# Nanobody Mutations at the Surface of HigB-2

The target was the bacterial toxin HigB-2: MIVFRVFIELPSFLKSWTKIGLSEEDLWELEDFLAENPESGDTVAGTGGLRKIRWAAKGRGKRGGARVCYVDFVRREKLYSIAAYSKNEKSDISPEEKAQIKKLIDQLK

The starting binder was a 120-residue nanobody: QVQLQESGGGLVQAGGSLRLSCAASGSISVFLVMGWYRQAPGKQRELVAHSRRSGRAGYADSVKGRFTISRDNAKNTVYLQMNSLKPEDTAVYYCNAIEPGGAFSVNEYWGQGTQVTVSS

Predicted starting complex, target first:
């Protein structure tokens, strides 16, 4: 079920998105996918609702792969794109980052 | 302290138009998103329209083609042009804005609301 929502990209997410080499059009593709599939990402333990998804932009080959961390607040009609990284950069968000993200998610609930 | 002030609400006949304004004051920053929500009597507050810092806008299906959101970043102001108004658009309209904090932090603000009443 698709629920109308605003997508909010944190500045750190946008910076990383660009650093990975992904465009604004690639971001729109991701957002369209998440609008139809908001629960496709796996929950990240200890964060209070963060999800992580492996995502590949159409037409980008191997360079189009990203790990995207987001949280979807259905009743507030907001989806926050919190972090992005490539597998070449790191395998997962750090425990320190998870703690910071949990504080944010608790604030937004 | 940021404060959001709505204006432009009122009474209008069906088919008419109104333009809402929401001005931000206080600690001035560039918002990640500004938008409009509305709440009709007996209903939950719902998202109507939003405008991102990039200028990208989005609309609820019920208002697409009739409402237009615009943003003046120099004035930290968002506008909602509402055309072809219908009685079901009657609601209190609330301005909402989100600004960045630290790396994983945001601040969210709400206005006090402005009444829009559309008579048949």
């Amino acid at each position: 079920m698709i629920v109308f929502r605003v997508f909010i990209e944190l500045p750190s997410f946008l910076k990383s998105w660009t650093k990975i080499g992904l465009s604004e059009e690639d971001l729109w593709e991701l957002e369209d996918f998440l609008a139809e599939n908001p629960e496709s990402g796996d929950t990240v333990a200890g964060t209070g609702g963060l999800r992580k998804i492996r995502w590949a932009a159409k037409g980008r080959g191997k360079r189009g792969g990203a790990r995207v961390c987001y949280v979807d607040f259905v009743r507030r009609e907001k989806l926050y794109s919190i972090a992005a990284y490539s597998k070449n950069e790191k395998s997962d968000i750090s425990p320190e980052e998870k703690a910071q993200i949990k504080k944010l998610i608790d604030q937004l609930k | 302290q940021v404060q959001l002030q709505e204006s432009g609400g009122g009474l209008v006949q069906a088919g008419g138009s109104l333009r809402l304004s929401c001005a931000a004051s206080g600690s001035i920053s560039v918002f990640l998103v500004m938008g409009w929500y509305r709440q009709a009597p007996g209903k939950q507050r719902e998202l109507v329209a939003h405008s991102r810092r990039s200028g990208r806008a989005g609309y609820a299906d019920s208002v697409k083609g009739r409402f237009t959101i615009s943003r003046d970043n120099a004035k930290n102001t968002v506008y909602l042009q509402m055309n072809s108004l219908k009685p079901e658009d009657t609601a209190v309209y609330y301005c909402n804005a989100i600004e960045p904090g630290g790396a994983f932090s945001v601040n969210e603000y709400w206005g006090q609301g402005t009444q829009v009443t559309v008579s048949s």

The site spanned the toxin's strands around Val6, Ile8 and Lys78, the nearby Phe4, and helices carrying Ser12, Trp28, Glu31 and Gln100. The nanobody met it with its three complementarity-determining regions (CDRs) and part of its framework. Numbering runs sequentially along each chain, without an antibody scheme.

All structures and binding outcomes here are computational predictions, and none has been measured. Each candidate was made from, and compared with, the parent, meaning the best design up to that point.

## CDR3 and its neighboring loops

The first candidate carried p.Phe104Leu in CDR3, where phenylalanine had rested against the target's Ile82, Glu97, Gln100 and Ile101. Predicted affinity was essentially unchanged, and the parent was kept. Of those partners, leucine retained only Gln100. Binder Arg56 gained a salt bridge to target Asp32, which may have helped offset the lost packing.

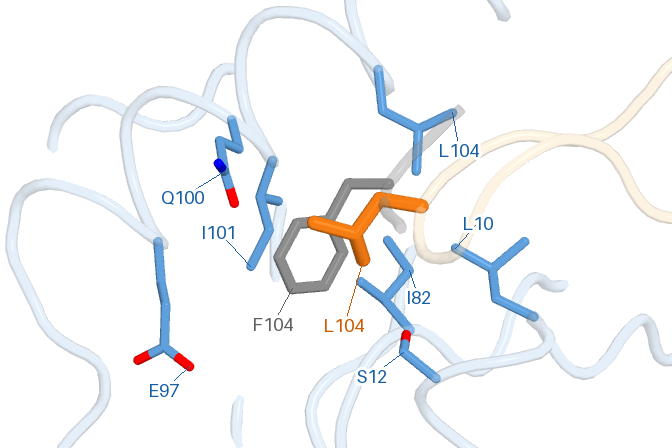
The p.Phe104Leu site, with the old side chain in gray, the new one in orange, and target residues including Ile82, Gln100 and Ile101 in blue. Throughout, dashed lines are the polar contacts of just the one model drawn; the discussion ignores those that don't recur across predictions.

Also in CDR3, p.Pro100Leu replaced a proline that lay against the target's Pro11. This candidate was expected to be a weaker binder and was dropped. Leucine still touched Pro11, so the contacts did not explain the loss. Proline restricts backbone motion and may have helped hold the loop's shape.

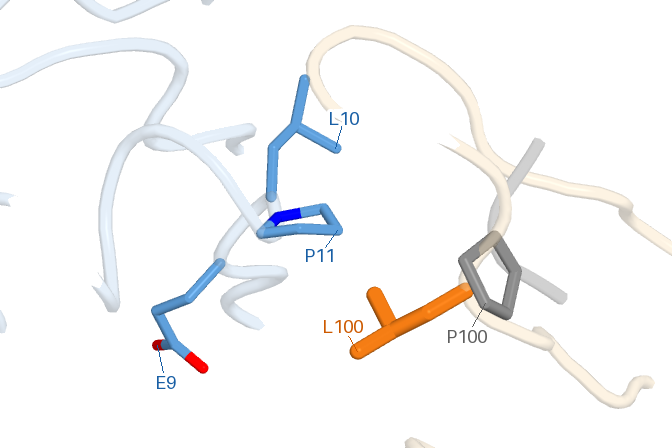
The p.Pro100Leu site beside target Glu9, Leu10 and Pro11.

With p.Phe104His, a smaller, polar ring replaced the phenylalanine that contacted target Ile82, Glu97, Gln100 and Ile101. The mutation was computed to be neutral and was not adopted. Histidine exchanged that packing for a hydrogen bond to target Ser12, suggesting that this position could be occupied in more than one way.

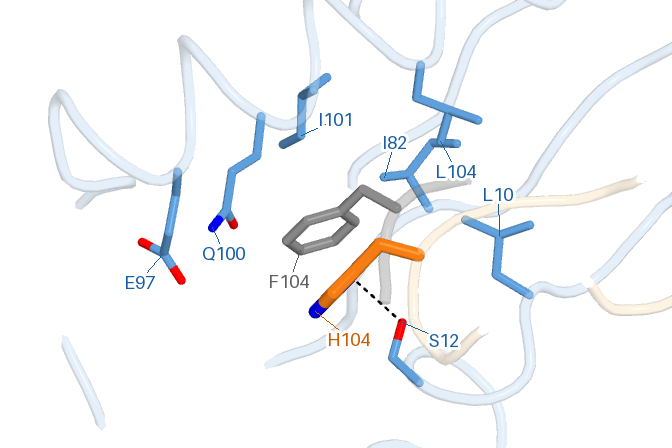
The p.Phe104His site with target Ser12, Ile82, Gln100 and Ile101.

The pair p.Arg52Ile/p.Val106Asn changed two loops. In CDR2, Arg52 had touched target Phe7 and formed salt bridges with Glu9 and Glu31; in CDR3, the backbone of Val106 had hydrogen-bonded to target Gln107. The pair was expected to reduce affinity greatly and was discarded. No reliable binding arrangement emerged, so there were no new contacts to interpret, and neither mutation could be blamed individually.

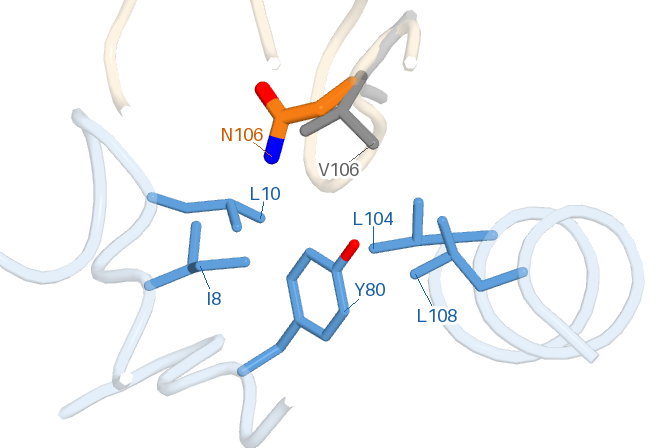
The p.Val106Asn site, with the variant laid onto the parent's pose near target Leu10, Tyr80, Leu104 and Leu108.

Next, p.Val106Arg alone put a positive charge on the residue whose backbone bonded to target Gln107. Expected affinity stayed about level, and the parent remained. The nanobody was modelled in a different orientation, however, with Arg106 pairing with target Glu9 and Glu31 and lying against Trp28. That acidic patch plausibly attracted arginine, so the result said little about its fit in the original location.

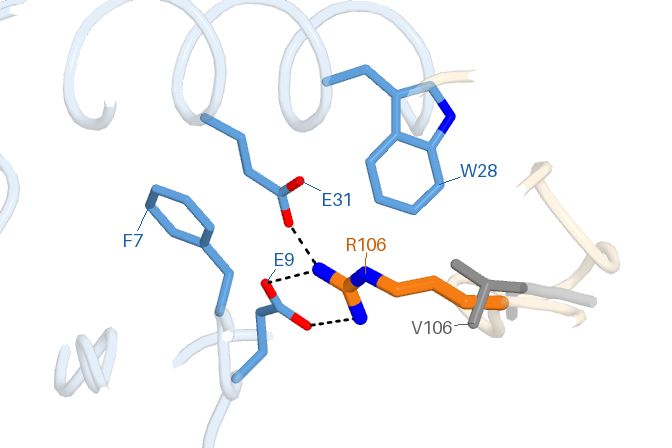
The p.Val106Arg site, with the old binder laid onto the new pose near target Phe7, Glu9, Trp28 and Glu31.

In p.Leu32Ser/p.Ser105Gly, both side chains shrank. CDR1's Leu32 had only grazed target Ile8, Glu9 and Pro11, and CDR3's Ser105 had just reached target Leu104. Computed binding hardly moved, and the pair was left behind. Ser32 had no lasting partner, while Gly105 brushed target Leu10, Pro11 and Leu104. Probably neither original side chain had contributed much.

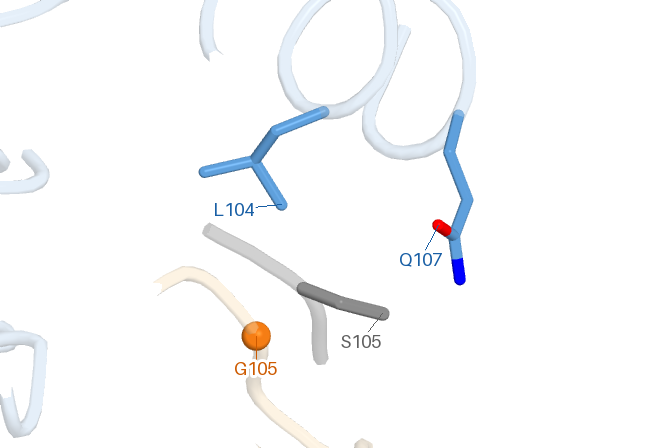
The p.Ser105Gly site near target Leu104 and Gln107.

The mutation p.Val106His placed a ring where valine had offered a backbone hydrogen bond to target Gln107. This candidate was expected to bind about as well as the parent, which stayed. Histidine packed against target Tyr80 and Leu108 and hydrogen-bonded to Tyr80. Losses elsewhere may have cancelled the benefit: binder Val33 left target Ile8, and binder Asn96 lost its bond to target Lys78.

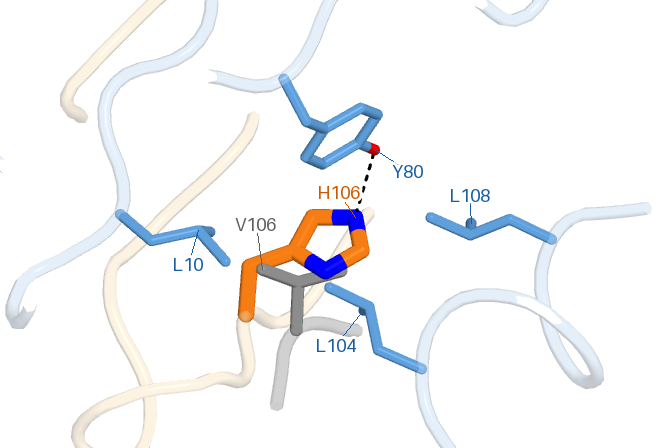
The p.Val106His site among target Leu10, Tyr80, Leu104 and Leu108.

A larger ring came with p.Val106Tyr, again replacing the valine bonded to target Gln107. It was computed to be unfavorable and was rejected. Tyrosine made contacts like histidine's and also reached target Leu10, but now binder Tyr37, as well as Asn96, lost its hydrogen bond to target Lys78. The extra bulk may have enriched local packing at the expense of the fit around that lysine.

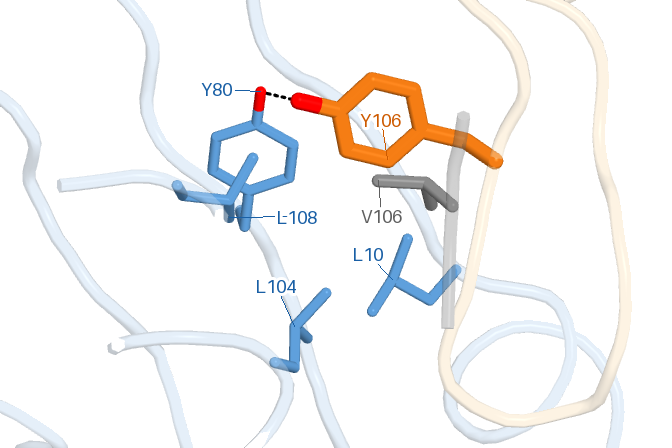
The p.Val106Tyr site among target Leu10, Tyr80, Leu104 and Leu108.

## The target's N-terminal stretch

In CDR2, p.Gly58Val added a branched side chain to a residue in faint contact with target Phe4. The mutation was expected to reduce affinity and was not kept. Valine merely skimmed target Arg5. Although binder Tyr37 gained a hydrogen bond to the backbone of target Arg76, binder His50 and Ala60 lost their packing on Phe4, and Leu47 lost its contact with Arg5. Glycine's small size probably allowed these surfaces to meet.

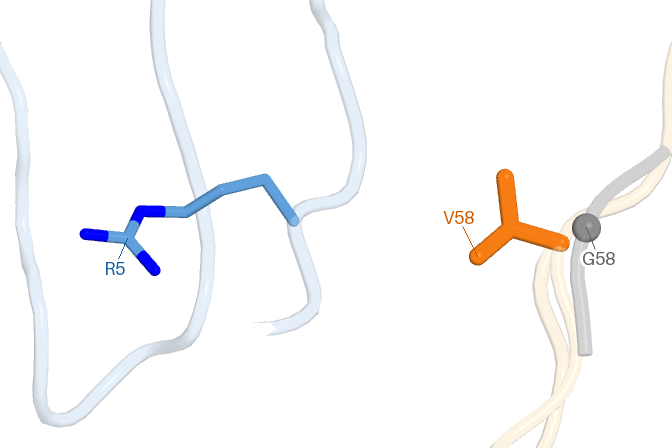
The p.Gly58Val site beside target Arg5.

CDR1 received p.Leu32Tyr, enlarging the leucine that lightly touched target Ile8, Glu9 and Pro11. No real change in affinity was predicted, so the parent stood. Tyrosine reached target Leu14, while neighboring binder Val33 lost contact with Ile8, apparently an even trade.

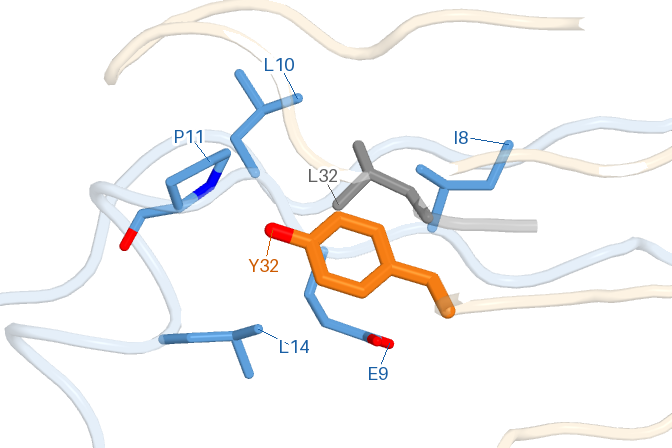
The p.Leu32Tyr site with target Ile8, Glu9, Pro11 and Leu14.

## CDR3 and CDR2 against the helices

The mutation p.Ala103Glu introduced a negative charge into CDR3, where alanine's backbone had hydrogen-bonded to target Ser12. It was expected to enhance affinity, and this candidate became the parent. The backbone bond persisted, and binder Tyr37 gained a bond to the backbone of target Arg76. Yet the glutamate lay near the like-charged target Glu97, and the Tyr37 bond had also appeared with p.Gly58Val, so the contacts offered no clear explanation.

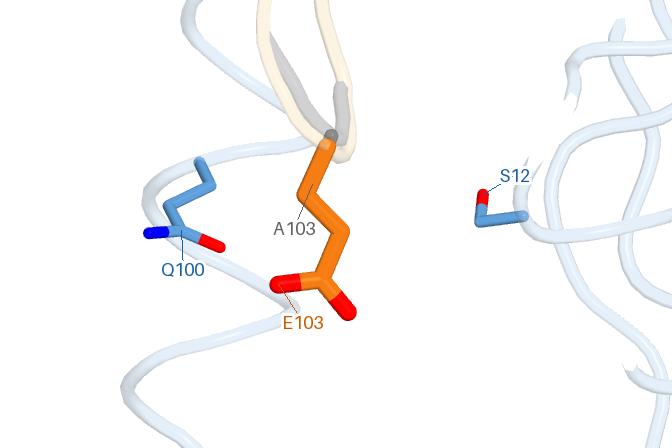
The p.Ala103Glu site with target Ser12 and Gln100.

On that background, p.Ser105His enlarged the CDR3 serine at the fringe of target Leu104. Its computed effect was negligible, and it was not carried forward. Histidine made only glancing contact with target Leu104 and Gln107, while binder Glu103 lost a backbone bond to Ser12. Position 105 seemed too peripheral for a ring to help.

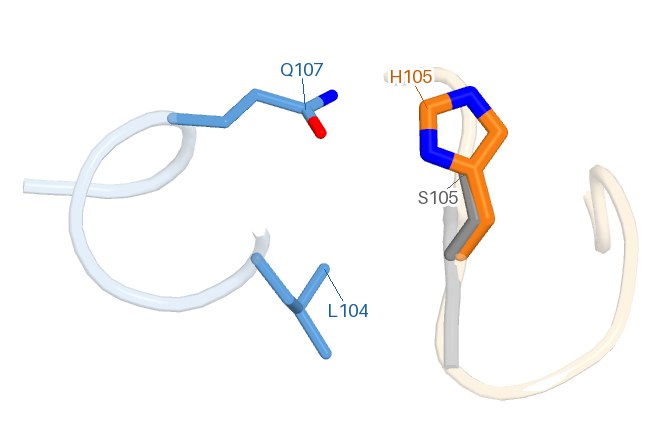
The p.Ser105His site near target Leu104 and Gln107.

The candidate p.Arg52Ser/p.Phe104Met removed both the arginine paired with target Glu9 and Glu31 and the ring resting on target Ile82, Glu97, Gln100 and Ile101. It was expected to be a stronger binder and took over as parent. Ser52 had no stable partner, and Met104 lay against target Ser12. Binder Arg53 now formed a salt bridge with Glu9 and packed on target Leu14, while binder His50 bonded to the backbone of target Arg5.

Shortening residue 52 may have let its neighbor take over at Glu9, though neither mutation could be credited alone. The result also suggested that losing arginine was not enough to explain the outcome of p.Arg52Ile/p.Val106Asn.

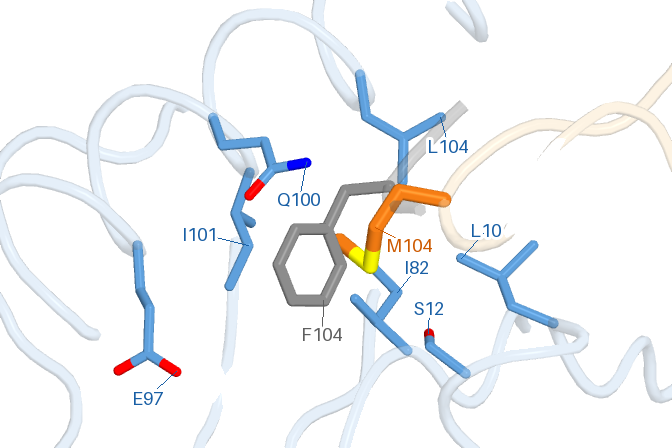
The p.Phe104Met site with target Ser12, Ile82, Gln100 and Ile101.

## The strand face and its rim

In CDR2, p.His50Leu replaced the histidine that packed on target Phe4 and Val6 and bonded to Arg5's backbone. The mutation was computed to be strongly unfavorable and was discarded. Leucine preserved the packing, but its side chain could not hydrogen-bond. Binder Tyr37 also lost its bond to target Arg76, and binder Asn96 and Ile98 let go of target Lys78. Histidine's flat, polar ring probably helped seat this whole face.

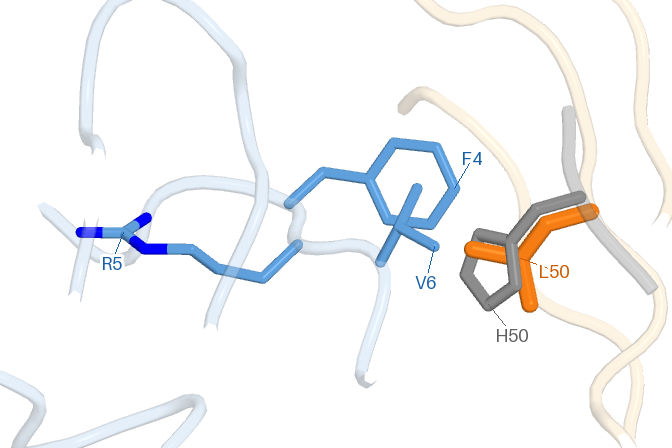
The p.His50Leu site against target Phe4, Arg5 and Val6.

With p.Val33Tyr, an aromatic side chain replaced the CDR1 valine, which in this parent packed on target Val6. The candidate was expected to enhance affinity and became the new parent. Tyrosine covered target Val6, Ile8 and Lys78. Around it, binder Leu32 gained packing on target Ile8, Ile98 on Tyr80, and Met104 on Ile101, although binder Ser54 lost contact with target Trp28. The broad ring likely filled space over the strands that valine could not reach.

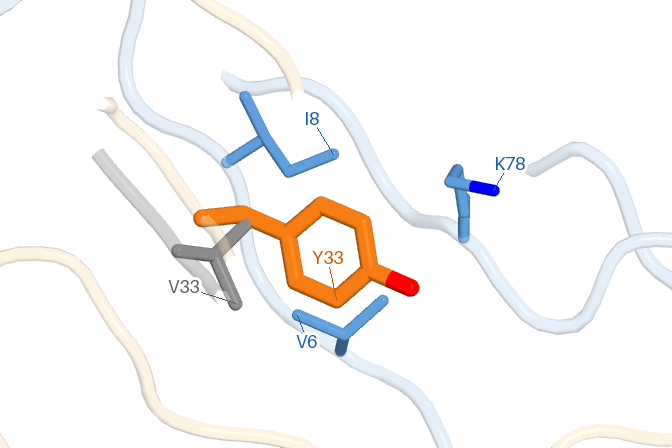
The p.Val33Tyr site against target Val6, Ile8 and Lys78.

At the rim, p.Arg56Lys kept the charge of a CDR2 residue that lay on target Trp28 and formed a salt bridge with Asp32. Predicted affinity was much the same, and the parent was retained. Lysine stayed on Trp28 without the salt bridge, suggesting that this ion pair contributed little.

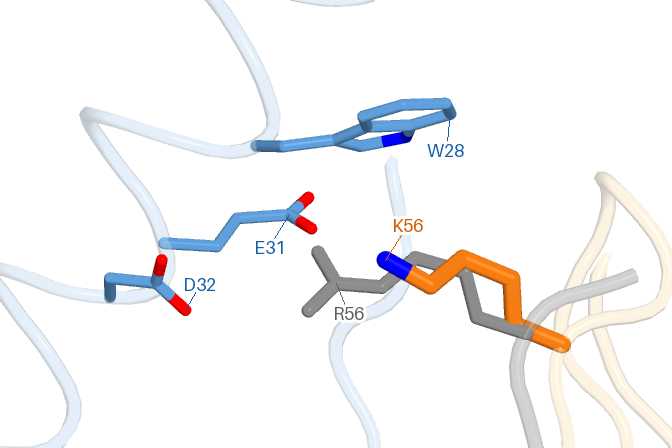
The p.Arg56Lys site with target Trp28, Glu31 and Asp32.

In CDR3, p.Ile98Leu shifted the branch point of a side chain packed against target Ile8, Lys78 and Tyr80. The exchange was computed to be neutral, and isoleucine stayed. Leucine reached the same partners, consistent with a need for nonpolar bulk that either shape could meet.

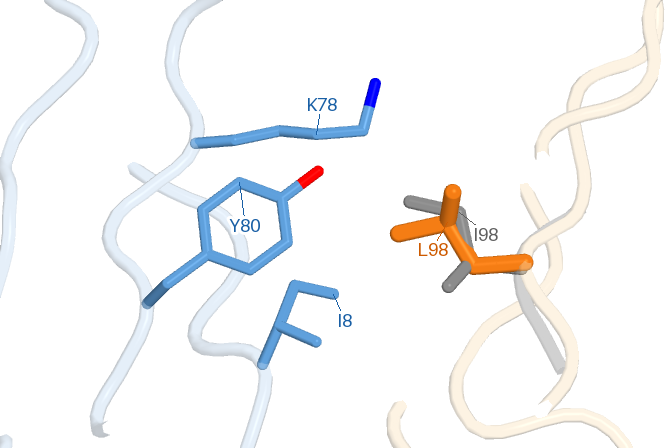
The p.Ile98Leu site against target Ile8, Lys78 and Tyr80.

## The resulting interface

The best design carried p.Val33Tyr/p.Arg52Ser/p.Ala103Glu/p.Phe104Met and was expected to be a far stronger binder than the starting nanobody: QVQLQESGGGLVQAGGSLRLSCAASGSISVFLYMGWYRQAPGKQRELVAHSSRSGRAGYADSVKGRFTISRDNAKNTVYLQMNSLKPEDTAVYYCNAIEPGGEMSVNEYWGQGTQVTVSS

In its confidently predicted interface, binder Glu103 formed a salt bridge with target Lys15, and binder Arg53 paired with target Glu9 and Glu24.

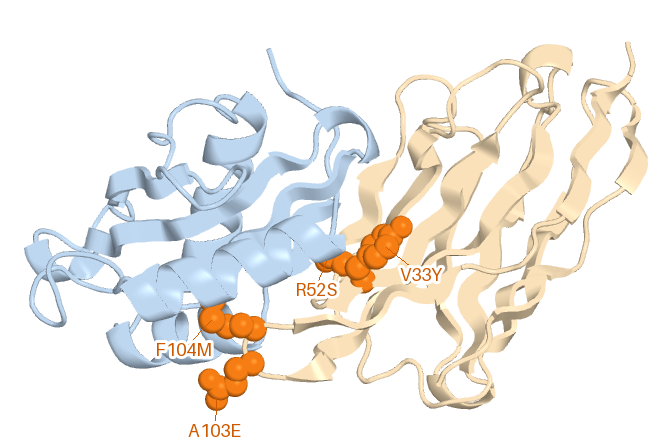
The final complex, with the target in pale blue, the binder in pale orange, and side chains that differ from the start as orange spheres.

## What HigB-2 asks of a binder

The predictions favored close coverage of target Phe4, Val6, Ile8, Lys78 and Tyr80. On the binder, that meant tyrosine at 33, a branched nonpolar residue at 98, and histidine at 50 for both packing and hydrogen bonding. Framework Leu47 and Ala60 lay against Phe4, while Tyr37, Asn96 and Glu108 supplied polar partners for Lys78.

Around this core, the models favored binder Pro100 against target Pro11, Glu103 near target Ser12 and Lys15, and a positive charge facing target Glu9. Ser52 and Met104 were supported only as a pair. Binder positions 32, 104 and 105 tolerated varied side chains, and 56 accepted either arginine or lysine.

The predictions argued against leucine at binder positions 50 or 100, valine in place of Gly58, tyrosine at 106, and Ile52 combined with Asn106. Above all, they favored added bulk when it extended the packing while preserving the contacts around target Phe4 and Lys78.